Student: The target is a DUF721 domain-containing protein from Betaproteobacteria. The site mixes an exposed tryptophan with charged side chains, glutamines and loop backbone. How does a nanobody cover the greasy parts while satisfying the polar ones?

The target: MMCTLLPFTRVALGFPATTMPSPFRSPHVFSLEEAAGAAPTLAALQERIRQSDWCLQQIRPLMPAALRPHVVAGPLEDTDWCLLVRSTAASTKLRQLLPRFLERLTEQGAPIRTIRLKVQSPVR

The starting nanobody: QVQLVESGGGLVQAGGSLRLSCAASGSISSIFNMGWYRQAPGKERELVAAIWVNGDSTYYADSVKGRFTISRDNAKNTVYLQMNSLKPEDTAVYYCAANLFGGDFKYWGQGTQVTVSS

Computed backbone of the complex, before any changes:
């Protein structure tokens, strides 16, 4: 399960004429018409981003204020939701809160079964 | 403003099936996810099943997984709960709920009684 946003979605799918996921990918595996014919790709990814942001909003009040700037909503795949955390120290503190976060999401009716933490340290 | 109307509850023998419906009306374009909750007498309300409105991702409580199926008809703005292999412990008032995007509003239906006799 990847806990990172895929670069492909940011670059390619608003402008099908210009972007490939990889320069060495076979042309027959990926085409502009197939990408456009994947139909809900951009709209679906925008909706998953909105779903992830909504989940973060539900649990944000349960976080100590000092931890909130270190947490970013990450990928949501099926019922697996990823939180991106800016430091290992924040990740350690947030891990203790995960059972409470999941309880809150369940109370709010989010279709989330697991929350995963991924440390994604910015440079320095 | 959203209104949620449940239907399909009733009395059924153990092992039987029921299909609950929840029709949404009003400002439904902002509905974000929908779910079914249940509350038995003396117990806390629990989430039974949930669905993202614009996707196929679903959640089921462990106690109903494999027996209950949530689905949505986007054209009718209706969410269904197909309940199979019903057990007496499934007896509860079942509530439909919806969350709206862009706000923290959660809307509830009035509930529908499901009674499973042995």
């Amino acid at each position: 399960m990847m806990c990172t946003l895929l670069p492909f979605t940011r670059v390619a799918l608003g402008f099908p004429a210009t972007t490939m996921p990889s320069p060495f990918r076979s042309p027959h595996v990926f085409s502009l018409e197939e990408a456009a014919g994947a139909a809900p790709t951009l709209a679906a990814l925008q909706e998953r981003i909105r779903q992830s942001d909504w989940c973060l909003q539900q649990i944000r009040p349960l976080m100590p204020a000092a931890l909130r700037p270190h947490v970013v909503a990450g990928p949501l795949e099926d019922t697996d939701w990823c939180l991106l955390v800016r430091s290992t120290a924040a990740s350690t503190k947030l891990r203790q809160l995960l059972p409470r976060f999941l309880e809150r999401l369940t109370e709010q009716g989010a279709p989330i079964r697991t929350i995963r933490l991924k440390v994604q340290s910015p440079v320095r | 403003q959203v209104q949620l109307v449940e239907s399909g509850g009733g009395l059924v023998q153990a092992g039987g099936s029921l299909r609950l419906s929840c029709a949404a009306s009003g400002s439904i374009s902002s509905i974000f996810n929908m779910g079914w909750y249940r509350q038995a007498p003396g117990k806390e309300r629990e989430l039974v099943a949930a669905i993202w409105v614009n996707g196929d991702s679903t959640y089921y409580a462990d106690s109903v997984k494999g027996r209950f199926t949530i689905s949505r008809d986007n054209a009718k703005n209706t969410v269904y709960l197909q309940m199979n292999s019903l057990k007496p412990e499934d007896t509860a008032v079942y509530y439909c709920a919806a969350n709206l995007f862009g706000g923290d509003f959660k809307y509830w239906g009035q509930g529908t009684q499901v009674t499973v006799s042995s």

Tutor: All structures and effects here are predicted, and none is measured. Numbering runs sequentially along each chain, without an antibody scheme. Each mutant is compared with the baseline, the best design so far.

Student: The binder's S57, in CDR2, touches and hydrogen-bonds to target D78. Is S57T predicted to bind better or worse?

Tutor: Worse, so serine stays. No reliable pose emerges, which leaves the cause unclear.

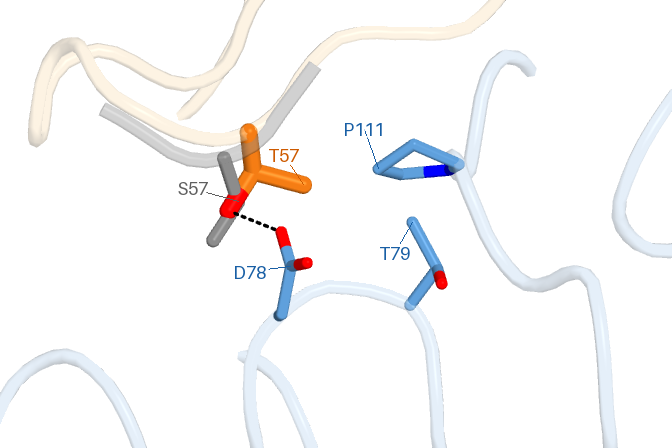
S57T beside target D78, T79 and P111, with the old side chain gray, the new one orange and target residues blue. Dashes in these pictures mark polar contacts in a single prediction; a bond that most other predictions lack is treated as absent in the text.

Student: F101 in CDR3 rests on target R50. Weaker or stronger with F101Y?

Tutor: Much stronger in the model, and it becomes the baseline. Tyrosine reaches target W54 as well as R50, and binder N54 gains a backbone hydrogen bond to target Q51. The hydroxyl probably helps seat the ring in these partly polar surroundings.

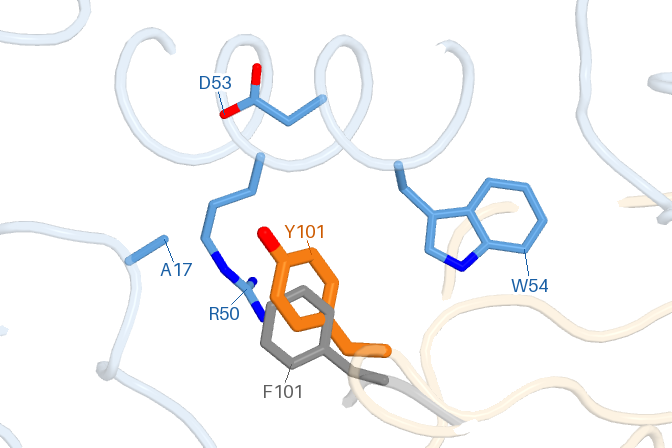
F101Y near target R50 and W54, with the old binder laid onto the new pose.

Student: In CDR1, F32 touches target R50, Q51 and W54, while N33 meets W54 and Q108. In CDR2, W52 covers target Q51, W54, C55, L76 and P111, and S57 bonds to D78. Would F32Y+N33W+W52K+S57K bind any differently?

Tutor: Yes, far more weakly by prediction, with no dependable pose. Putting a charge in that largely hydrophobic patch is a plausible cause, but the changes aren't separated.

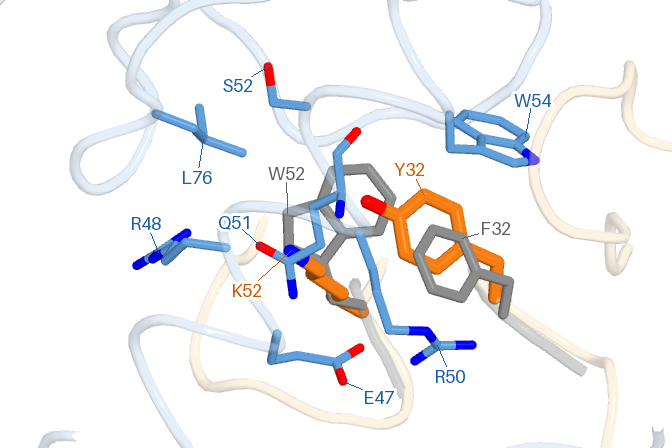
W52K and F32Y near target R50, Q51, W54 and L76, laid onto the earlier design's pose.

Student: K106 in CDR3 touches target Q108 and bonds to its backbone. Is K106Q a worse binder?

Tutor: No, it is predicted to bind better, and we keep it. Glutamine bonds to the target's E107 backbone, while binder N99 switches from Q108's backbone to its side chain. A shorter, neutral amide may fit this helix end better.

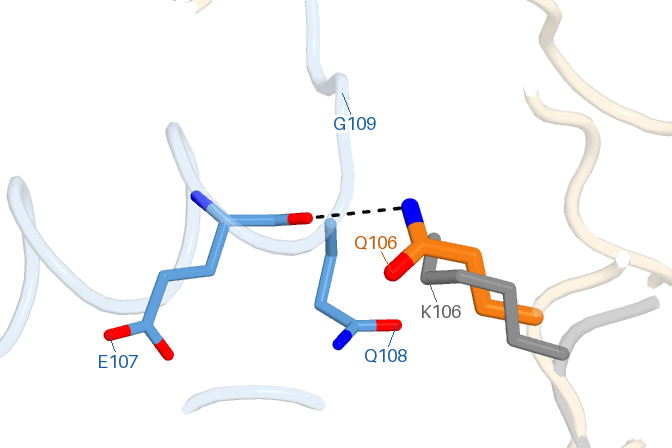
K106Q beside target E107, Q108 and G109.

Student: Binder S57 now bonds to the backbone of target D78. Up, down or flat with S57N?

Tutor: Predicted binding goes down. Asparagine keeps the same contacts, so they don't explain the drop.

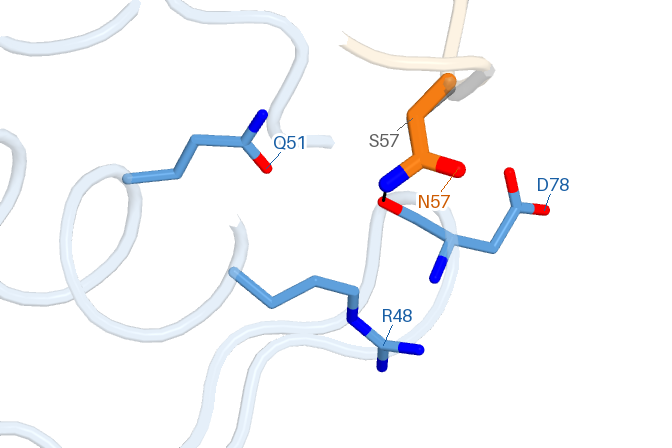
S57N near target Q51 and D78.

Student: Binder N33 touches target W54, W52 covers its patch, Y59 in CDR2 lies on P111 and R113, and Y101 on R50 and W54. How would N33S+W52F+Y59L+Y101D change engagement?

Tutor: It weakens greatly in the model, and the pose shifts. D101 forms a salt bridge with target R50 and S33 bonds to Q108's backbone, but both leave W54, and F52 misses C55. The new polar contacts probably can't repay the lost aromatic surface.

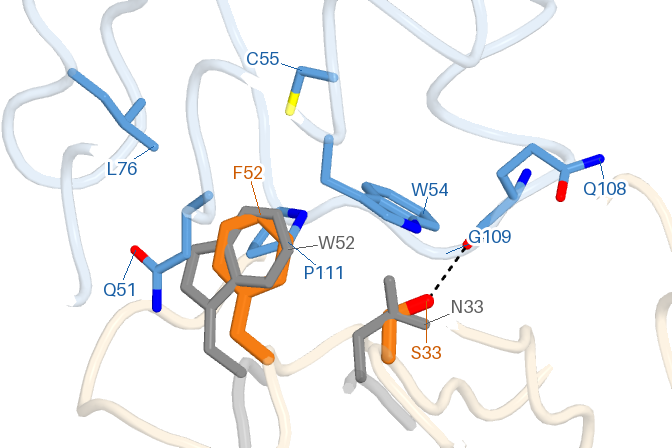
W52F and N33S among target W54, C55, L76, Q108 and P111.

Student: Binder Y101 spans target R50 and W54. Is Y101F better or worse?

Tutor: Far worse, by prediction. The ring loses target W54, and binder N54 loses its bond to Q51. This mirrors F101Y, again suggesting that the hydroxyl matters.

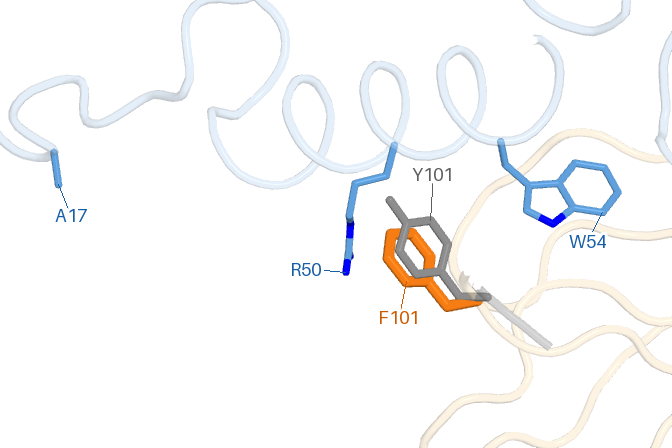
Y101F beside target R50 and W54.

Student: Binder F32 lies on target R50, Q51 and W54, and S57 bonds to D78. I51 in CDR2 grazes target P111, and L100 in CDR3 grazes W54. Weaker or stronger with F32I+I51V+S57K+L100H?

Tutor: Weaker in the model. H100 gains a backbone bond to target W54, but I32 loses R50 and K57 loses the D78 bond. Lysine makes no salt bridge despite the nearby acid. No single change can be blamed.

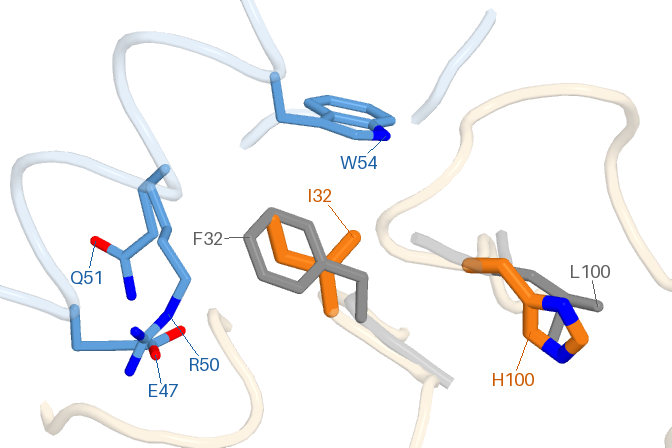
F32I and L100H near target R50, Q51 and W54.

Student: Binder F32 and N33 both touch target W54, S57 bonds to D78, and D104 in CDR3 has no steady partner. Would F32A+N33P+S57T+D104T bind any differently?

Tutor: Yes, more strongly by prediction, so this is the new baseline. A32 retains only target W54, P33 meets W54 and G109, and T57 rests on D78. T104 touches target Q58 and bonds through its backbone to Q108. Binder Y101 gains target Q51 and a hydrogen bond to E47, perhaps using room vacated by F32. Credit belongs to the group, which includes a change that fared worse alone.

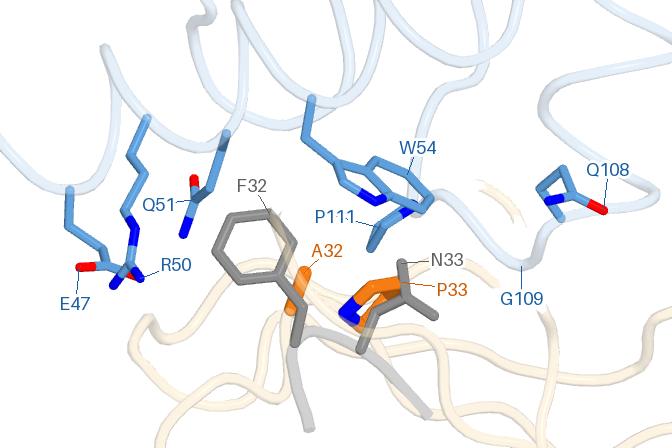
N33P and F32A near target Q51, W54 and G109.

Student: Given binder T104's hold on target Q58 and Q108, is T104L a worse binder?

Tutor: Yes, predicted binding is far worse. Leucine only brushes target Q57, Q58 and Q108, and the backbone bond disappears. A larger, greasy side chain probably fits poorly among these amides.

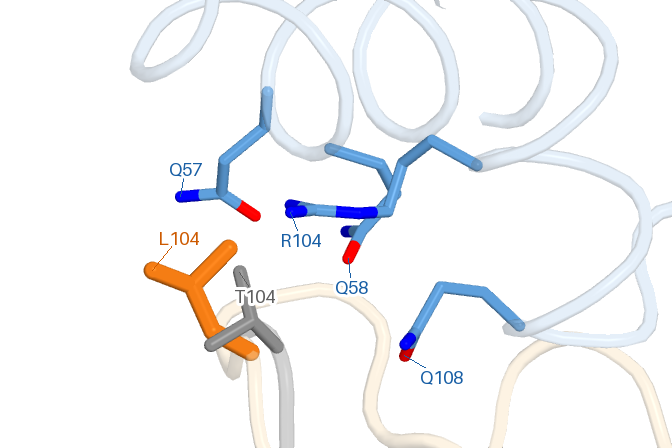
T104L near target Q57, Q58 and Q108.

Student: I28 in CDR1 has no steady contact, and P33 touches target W54 and G109. In CDR3, N99 touches target W54, and G103's backbone bonds to W54, Q57 and Q58. Up, down or flat with I28T+P33N+N99A+G103S?

Tutor: Flat in the model, so the baseline stands. A99 keeps target W54, while N33 and S103 lose it. New backbone bonds, from binder G102 to target Q57 and binder N54 to target Q51, may compensate.

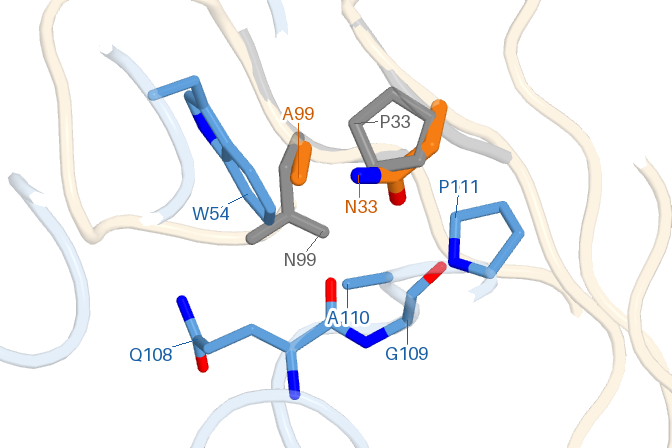
P33N and N99A near target W54, Q108 and G109.

Student: T58 in CDR2 skims target T79 and P111. How would T58N change engagement?

Tutor: It is predicted to weaken. The faint contacts persist and offer no explanation. Threonine may simply support the binder's strand better.

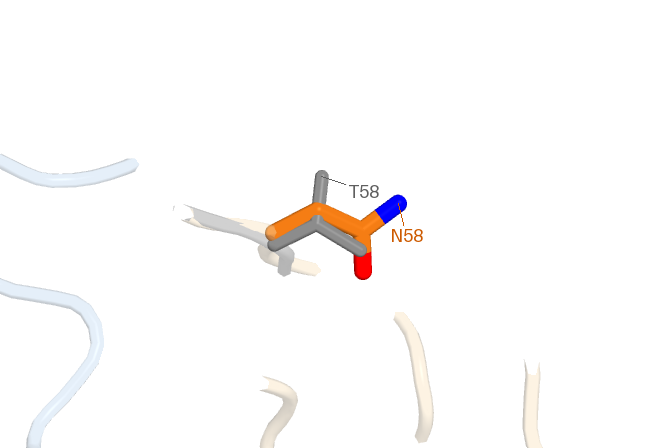
T58N, with no target residue close enough to draw.

Student: S30 in CDR1 grazes target R50, and binder G102 grazes W54 and Q57. Binder Y59 covers target P111 and R113, and T104 holds Q58 and Q108. Is S30W+Y59N+G102H+T104Y better or worse?

Tutor: Far worse by prediction, without a trustworthy pose. Crowding in CDR3 or losing Y59's ring could be responsible.

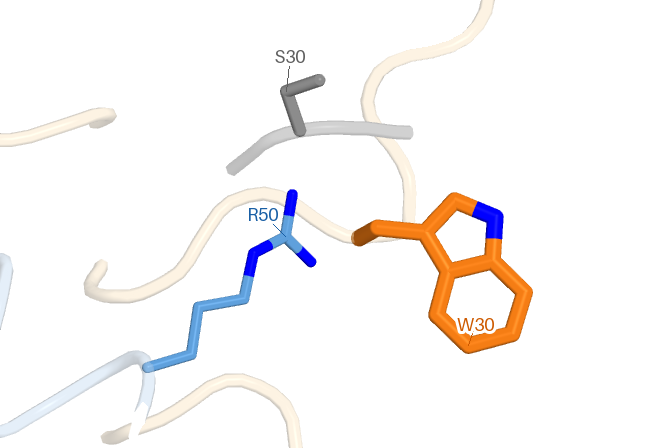
S30W near target R50, laid onto the earlier design's pose.

Student: Binder Y101 bonds to target E47 and touches R50, Q51 and W54. Weaker or stronger with Y101D alone?

Tutor: Weaker in the model. Aspartate finds no steady partner, even in target R50. Binder G103 loses target Q57, and T104 loses Q58 and Q108, suggesting that the ring steadies the whole loop.

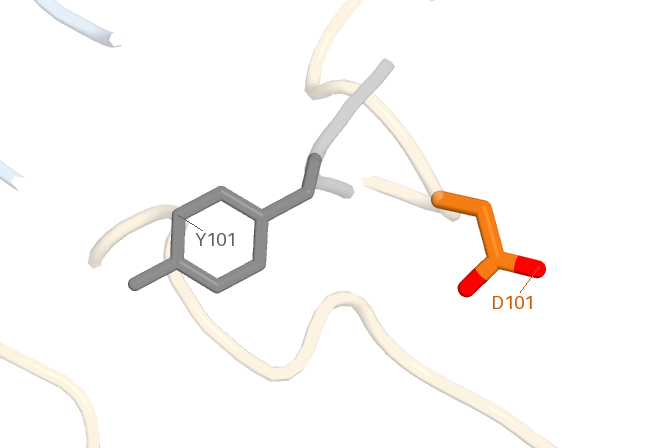
Y101D, with the old binder laid onto the new pose and no target residue close enough to draw.

Student: Binder Y59 lies on target P111 and R113, N99 touches W54, and G103 and T104 bond to the helices through their backbones. Would Y59F+N99D+G103P+T104R bind any differently?

Tutor: Yes, far more weakly by prediction, and no convincing pose appears. Proline lacks a backbone NH and may distort the loop, though the other changes could also contribute.

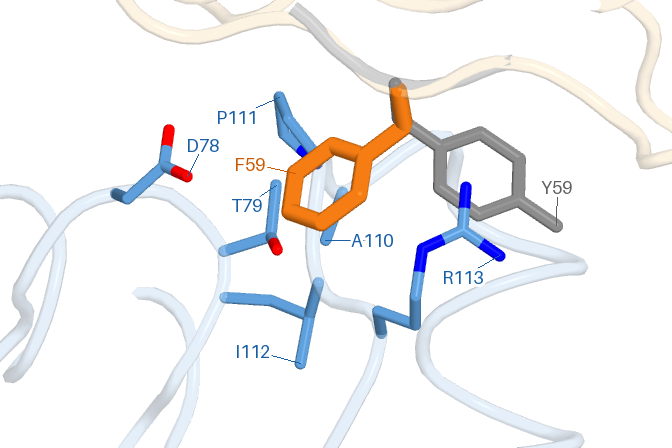
Y59F near target P111 and R113, laid onto the earlier design's pose.

Student: Binder T104 still touches target Q58 and bonds to Q108. Is T104S a worse binder?

Tutor: No, predicted binding is about the same, and threonine stays. Serine keeps the backbone bond to target Q108 and hydrogen-bonds to Q58, so the methyl seems dispensable.

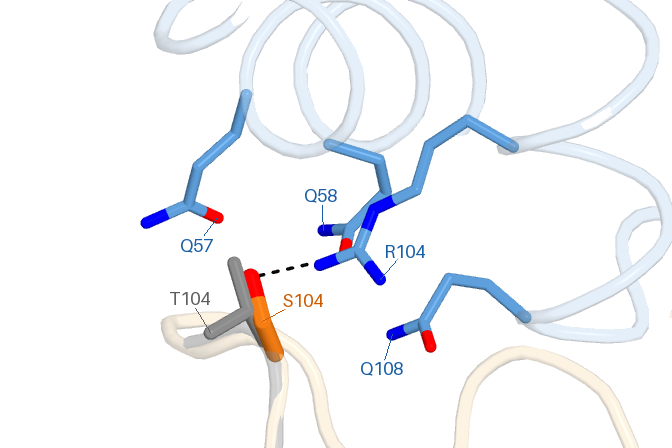
T104S near target Q57, Q58 and Q108.

Student: Which design is best overall?

Tutor: The one with F32A+N33P+S57T+F101Y+D104T+K106Q, predicted to bind far better than the start.

Its sequence: QVQLVESGGGLVQAGGSLRLSCAASGSISSIAPMGWYRQAPGKERELVAAIWVNGDTTYYADSVKGRFTISRDNAKNTVYLQMNSLKPEDTAVYYCAANLYGGTFQYWGQGTQVTVSS

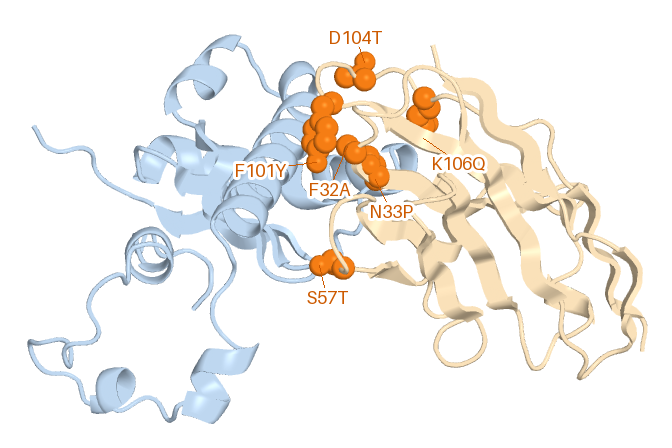
The final complex, with the target pale blue, the binder pale orange and the changed side chains as orange spheres.

Student: So what does this target want?

Tutor: The predictions favor surrounding target W54, with tyrosine at binder 101 reaching across to E47, R50 and Q51. They favor small hydroxyl side chains at binder 104, glutamine over lysine at 106, and threonine over asparagine at 58, with the CDR3 backbone bonding to the target's helices.

Binder W52 and Y59 cover the patch around target P111, though neither is changed alone. In the framework, also untested, Y37 bonds to the target's E107 and G109 backbone, L47 rests on T106 and G109, and Y60 and D62 hold R113.

The predictions disfavor phenylalanine or aspartate at binder 101, leucine at 104, and threonine or asparagine as a lone replacement for S57. They also caution against adding a charge merely because an opposite one lies nearby.